# Mutating a minibinder against an ACT domain-containing protein

The target is an ACT domain-containing protein, possibly just one domain of it. Its binding site spans several strands, their neighboring loops and part of a helix.

Target sequence: MAEWVLRMVIKQLSVFVENQLGRLAEISEVLRQKEINIRALSIADTTNFGILRMIVNHPARAESALREQGFTVSQTDVIAVGVTDEPGGLVTALKALADAKITVEYMYAFVSKAEKTAYVVLRVEDNAVAEKVLCEHGVPILSGEEIY

Starting binder, 93 residues: NDLEGATPAERVAARALREATIAAARRLIGRLEAWIRRMPTETLYKLLGEAQHHLGMLEANPNYSLAELNPIRQQVINIREILDILVDNARRQ

All structures and outcomes here are predictions from computed models, not measurements. Each round mutates the baseline, the best design so far. Mutated residues belong to the binder, and the residues they contact belong to the target.

## Round 1: leucine in place of Arg37, glutamine in place of Ile82

Arg37 in helix 1 forms a salt bridge with Glu18 and lies against Phe16, while Ile82 in helix 3 touches Phe16 and Ile51. What follows from changing both?

Predicted binding is greatly reduced, and no reliable pose emerges. Losing the salt bridge or putting an amide on a hydrophobic patch could each be responsible.

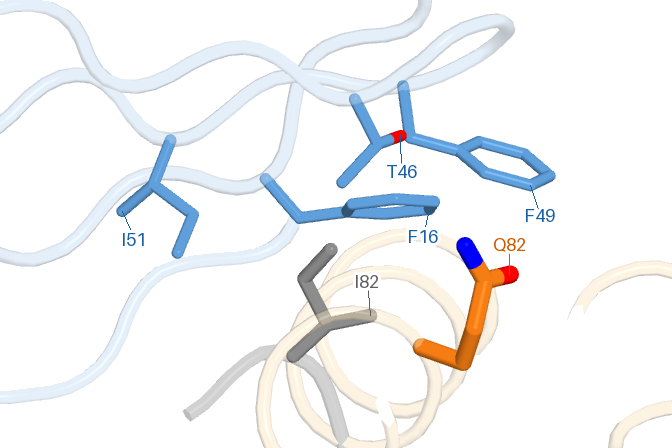
Glutamine in place of Ile82, overlaid on the baseline pose near Phe16 and Ile51, with the old side chain gray, the new orange and target residues blue. Each close-up shows one of several predicted models, with close polar atoms joined by dashes; the text goes by what most predictions agree on, which may be fewer bonds.

## Round 2: leucine in place of Ile77, alanine in place of Glu81

In helix 3, Ile77 rests on Glu105 and Tyr106. Glu81 pairs with Arg53 and hydrogen-bonds to Gln12, Ser14 and Tyr106. How do leucine and alanine compare?

The variant is predicted to bind far worse and cannot be placed confidently. Alanine cannot maintain that polar network, though leucine may contribute too.

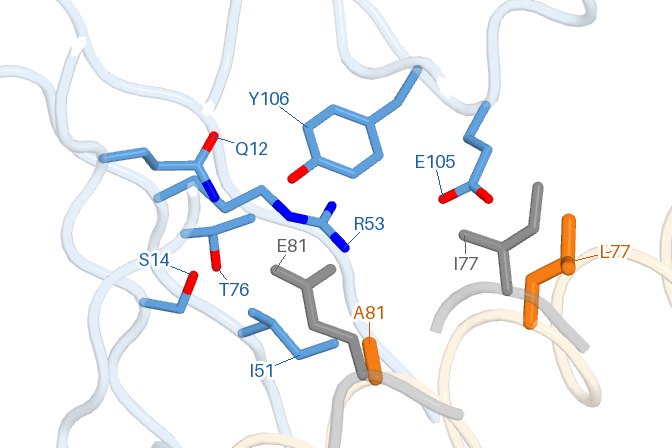
Leucine at 77 and alanine at 81, near the target's Gln12, Ser14, Arg53, Glu105 and Tyr106.

## Round 3: alanine in place of Val12

Val12 in helix 1 makes no lasting target contact. Does its size matter?

Predicted binding is essentially unchanged, and the baseline stays. Alanine makes no steady contact either, which probably explains the tolerance.

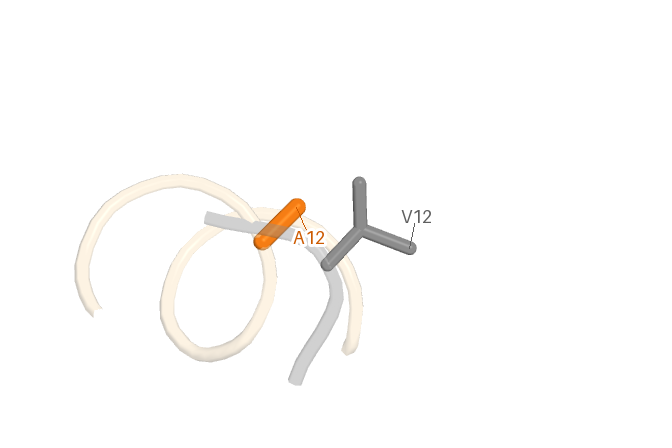
Alanine at binder position 12, with no target residue nearby.

## Round 4: isoleucine in place of Arg80, glutamine in place of Ile85

In helix 3, Arg80 pairs with Glu105 but sits near the positive Arg123. Ile85 covers Ser14, Thr72, Val73 and Ser74. What does this exchange do?

Predicted binding is greatly improved, and both mutations enter the baseline. Ile80 has no steady target contact, while Gln85 hydrogen-bonds to the Ser14 backbone and touches Phe16.

The interface also shifts: the binder's Glu33, Ile36 and Arg37 in helix 1 lose contacts, and its Thr43, Lys46 and Leu47 in helix 2 settle against the target's Phe49. This rearrangement may explain the gain, but this round cannot credit either mutation alone.

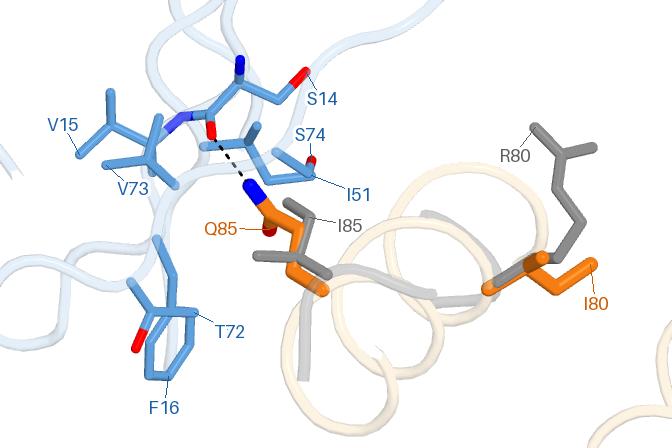
Isoleucine at 80 and glutamine at 85, with the target's Ser14, Phe16 and Thr72 to Ser74.

## Round 5: arginine in place of Ile80

Ile80 does not steadily touch the target. What happens when arginine returns?

The reversal is predicted to destabilize the complex severely, leaving no dependable pose. Position 80 therefore matters by itself. Repulsion from the target's Arg123 or an effect on helix packing is possible, but the contacts do not settle it.

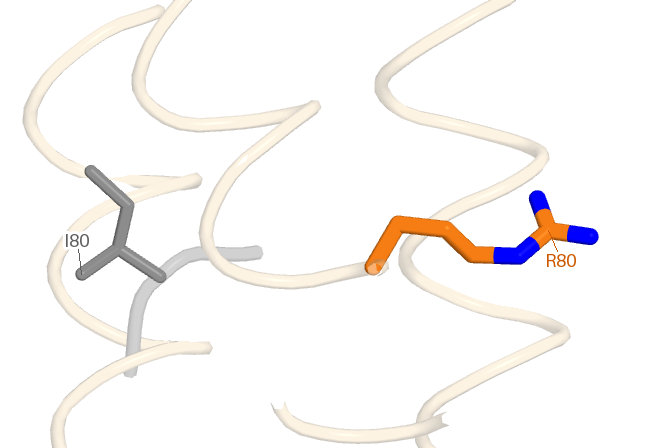
Arginine at 80, overlaid on the baseline pose, with no target residue nearby.

## Round 6: arginine in place of Lys46, leucine in place of Ile79

Lys46 in helix 2 lies against Asn48 and Phe49, and Ile79 in helix 3 against Thr46. Are close relatives interchangeable here?

Together they are predicted to be harmful. Arg46 keeps Phe49 but loses Asn48, Leu79 still meets Thr46, and the binder's Glu50 gains a hydrogen bond to the Thr47 backbone. These small changes do not clearly explain the decline.

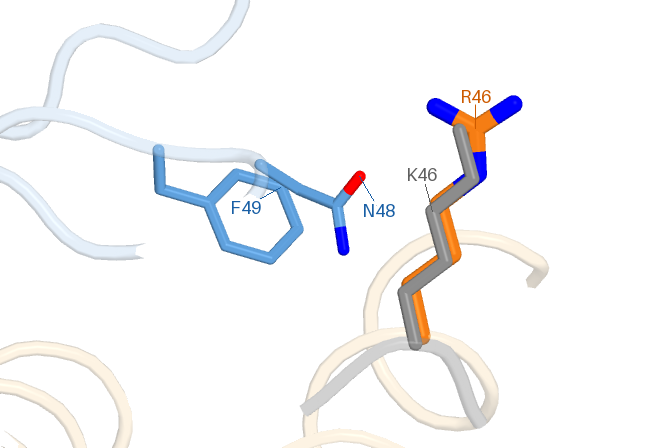
Arginine at 46 beside the target's Asn48 and Phe49.

## Round 7: valine in place of Leu86, phenylalanine in place of Arg92

Along helix 3, Leu86 touches Phe16, while Arg92 pairs with Glu63 and leans on Arg67 despite their like charges. How do these replacements fare?

The design is predicted to bind worse. Val86 leaves Phe16 and only grazes Thr72, and Phe92 keeps Arg67 without the salt bridge. Either loss could be the cause.

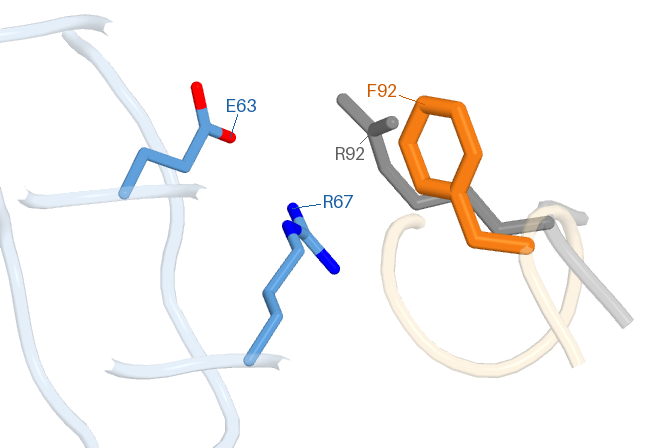
Phenylalanine at 92 near the target's Glu63 and Arg67.

## Round 8: glycine in place of Glu50, proline in place of Ile82

Glu50 in helix 2 hydrogen-bonds to Thr46 and Asn48, and Ile82 sits on Phe16 and Ile51. What do glycine and proline bring?

Predicted binding is sharply reduced, with no trustworthy pose. Both residues tend to disrupt helices and both remove interface side chains, so either could be to blame.

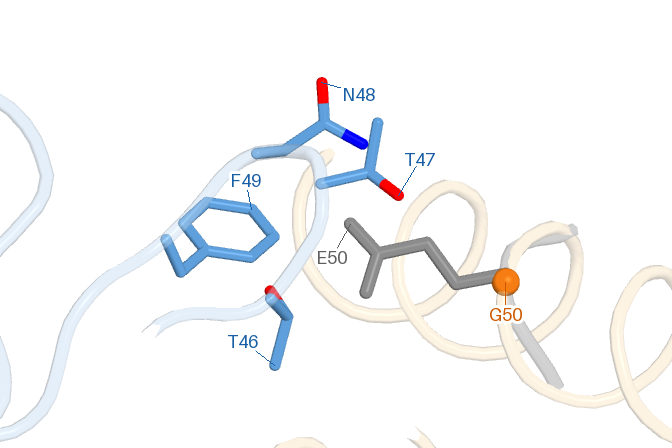
Glycine at 50, overlaid on the baseline pose beside the target's Thr46 to Phe49.

## Round 9: alanine in place of Leu47, lysine in place of Arg92

Leu47 in helix 2 presses against Phe49, and Arg92 meets Glu63 and Arg67. What is the effect of shortening both?

The pair is predicted to be very harmful. Ala47 scarcely reaches Phe49, and the binder's Ile79 loses Thr46. Lys92 retains the salt bridge but no longer rests on Arg67. Lost hydrophobic packing is a plausible cause, though neither mutation is isolated.

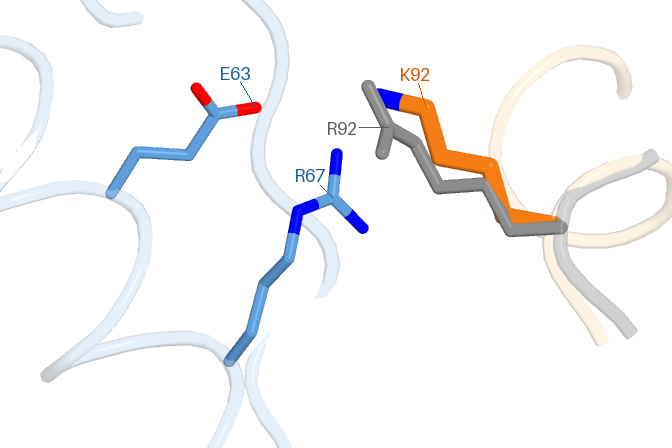
Lysine at 92 near the target's Glu63 and Arg67.

## Round 10: serine in place of Glu50

Glu50 reaches into the loop from Thr46 to Asn48. Can a smaller polar residue serve?

Serine is predicted to bind far worse. It makes no steady contact, and nearby packing shifts, with the binder's Ile79 leaving Thr46 and its Gln85 leaving Phe16. The loop's hydrogen bonds probably need glutamate's reach and carboxylate.

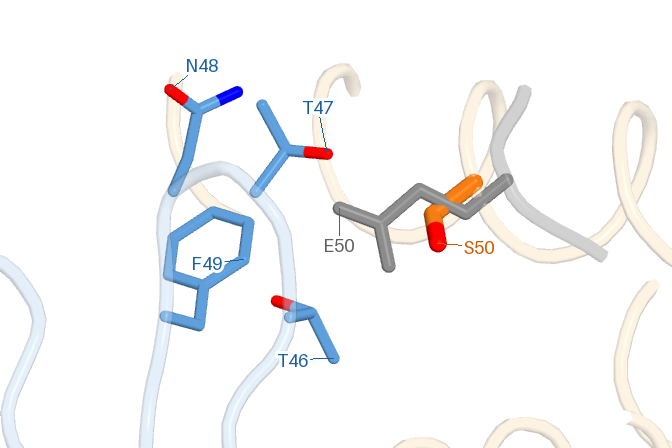
Serine at 50 with the target's Thr46 to Phe49.

## Round 11: glutamine in place of Asn89

Asn89, late in helix 3, rests on Thr72. Does a longer amide make a difference?

The mutation is predicted to be harmless, but is not kept. Glutamine also rests on Thr72, so the extra length apparently adds little.

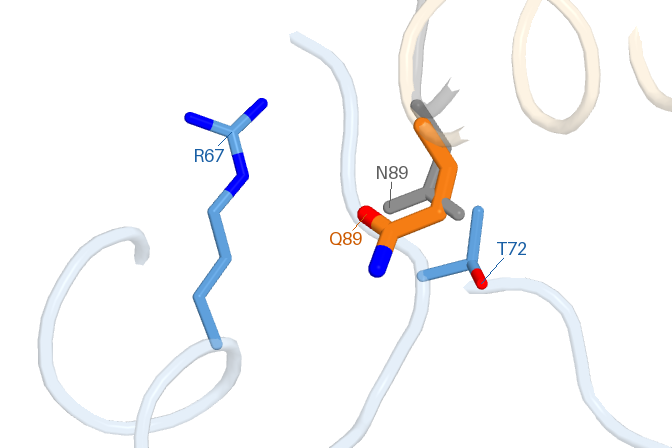
Glutamine at 89 near the target's Arg67 and Thr72.

## Round 12: leucine in place of Glu50, methionine in place of Glu81

Glu50 hydrogen-bonds to Thr46 and Asn48, while Glu81 engages Ser14, Ile51 and Arg53. How do nonpolar residues of similar size perform?

They are predicted to destabilize the complex greatly, and the pose becomes uncertain. Neither can supply glutamate's polar interactions, which suggests that bulk is not enough, though the two effects cannot be separated.

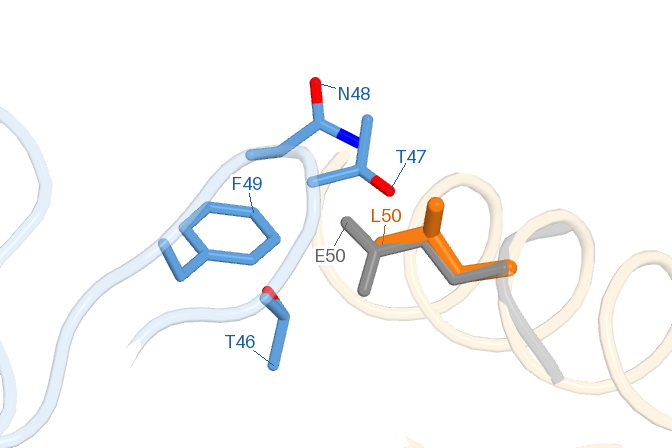
Leucine at 50, overlaid on the baseline pose beside the target's Thr46 to Phe49.

## Round 13: isoleucine in place of Gln85

Gln85 hydrogen-bonds to the Ser14 backbone and touches Phe16. What does the original isoleucine do here?

Predicted binding is improved, and this becomes the baseline. Ile85 spans Ser14, Phe16, Thr72, Val73 and Ser74, while the binder's Glu81 and Asp88 gain hydrogen bonds to Tyr106 and Ser74, respectively. Broader packing seems to outweigh glutamine's hydrogen bond. With round 5, this points to Ile80 as the source of the gain in round 4.

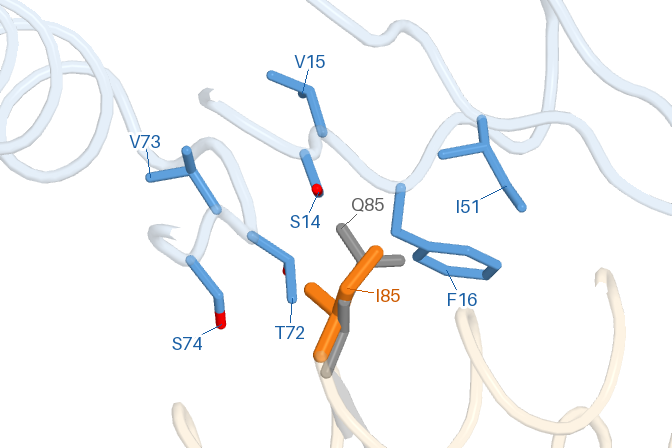
Isoleucine at 85 among the target's Ser14, Phe16 and Thr72 to Ser74.

## Round 14: leucine in place of Asn78

Asn78 in helix 3 touches Ile51 and hydrogen-bonds to Arg53 and the Asp45 backbone. How does a similarly shaped hydrocarbon compare?

Leucine is predicted to be very harmful, and no convincing pose remains. It probably leaves those polar target groups without a partner.

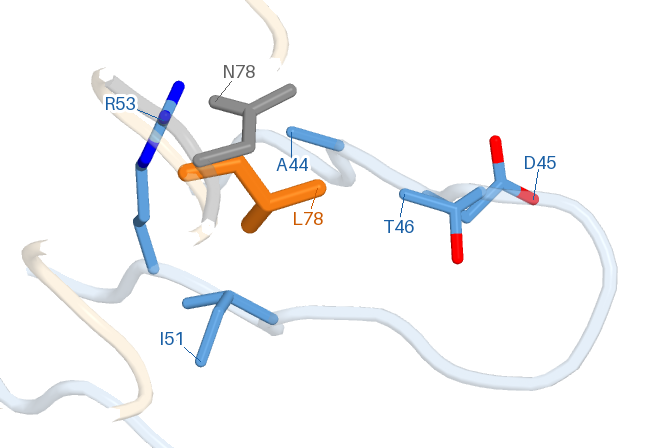
Leucine at 78 near the target's Asp45, Ile51 and Arg53.

## Round 15: valine in place of both Thr43 and Ile85

Thr43 in helix 2 contacts Phe16 and Phe49, and Ile85 covers Ser14, Phe16 and Thr72 to Ser74. What do two valines change?

Predicted binding stays about level, so the baseline holds. Val43 keeps both aromatic partners, Val85 loses only Phe16, and the binder's Glu81 gains a salt bridge with Arg123. Similar branched shapes likely preserve most of the fit.

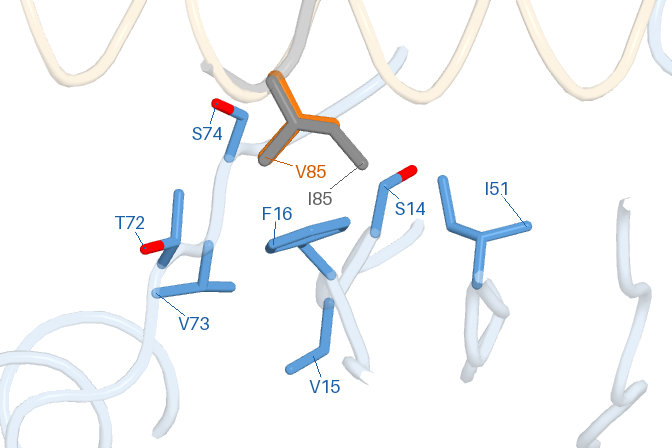
Valine at 85 with the target's Ser14, Phe16 and Thr72 to Ser74.

## Round 16: arginine in place of Asn89, tryptophan in place of Arg92

Asn89 touches Thr72 and hydrogen-bonds to the Val73 backbone, while Arg92 lies against Arg67. How does the site respond to larger residues?

The variant is predicted to bind far worse, without a reliable pose. Crowding, or a new positive charge near the target's Arg67, might be responsible.

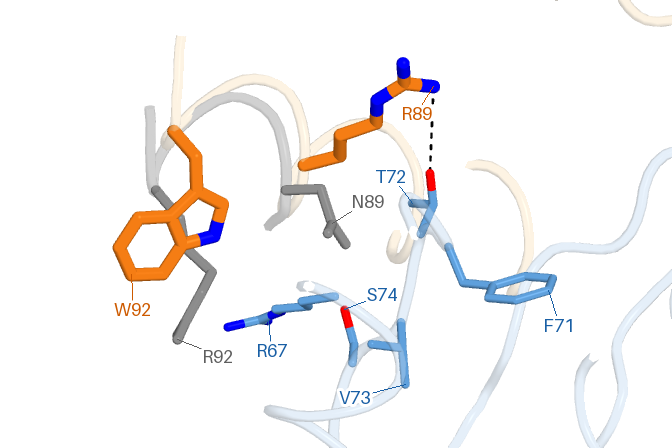
Arginine at 89 and tryptophan at 92, near the target's Arg67 and Phe71 to Ser74.

## Round 17: histidine in place of Gln74

Gln74, early in helix 3, hydrogen-bonds to the Glu105 backbone. What does histidine do there?

Predicted binding is about the same, and glutamine stays. Histidine merely brushes Glu105, suggesting that this hydrogen bond contributes little.

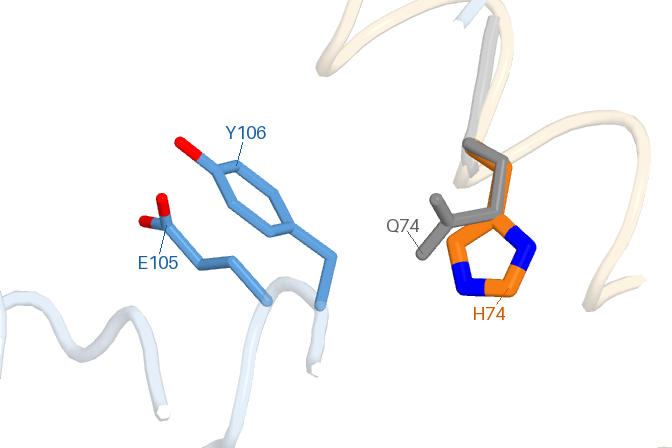
Histidine at 74 beside the target's Glu105 and Tyr106.

## The resulting design

The best design comes from round 13. It differs from the start only by isoleucine in place of Arg80, yet is predicted to bind far better, with a confidently modeled interface.

Final sequence: NDLEGATPAERVAARALREATIAAARRLIGRLEAWIRRMPTETLYKLLGEAQHHLGMLEANPNYSLAELNPIRQQVINIIEILDILVDNARRQ

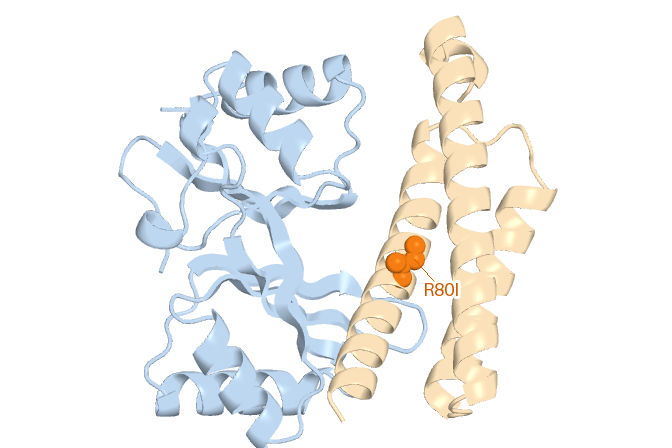
The final complex, with the target pale blue, the binder pale orange and Ile80 as orange spheres.

## What this target wants

The predictions favor a binder that covers the hydrophobic patches and satisfies the polar groups around them. Binder Ile82, Ile85 and Leu86 cover the target's Phe16 and nearby strands, while binder Thr43, Lys46 and Leu47 surround its Phe49. At 85, a branched hydrophobic residue is favored over glutamine.

The best-supported polar needs are binder Glu50, reaching the target's Thr46 and Asn48, and binder Asn78, meeting its Asp45 and Arg53. Binder Glu81, also paired with Arg53, looks important, although it is changed only alongside other mutations, as are positions 47, 82 and 86.

Binder positions 12, 43, 74 and 89 tolerate the modest changes tried. The predictions argue against arginine at 80, where isoleucine is favored even without steady target contact, and against shortening Glu50 or making Asn78 nonpolar. More tentatively, they disfavor trimming the hydrophobic contacts, glycine or proline in the interface helices, and added bulk at 89 and 92 together.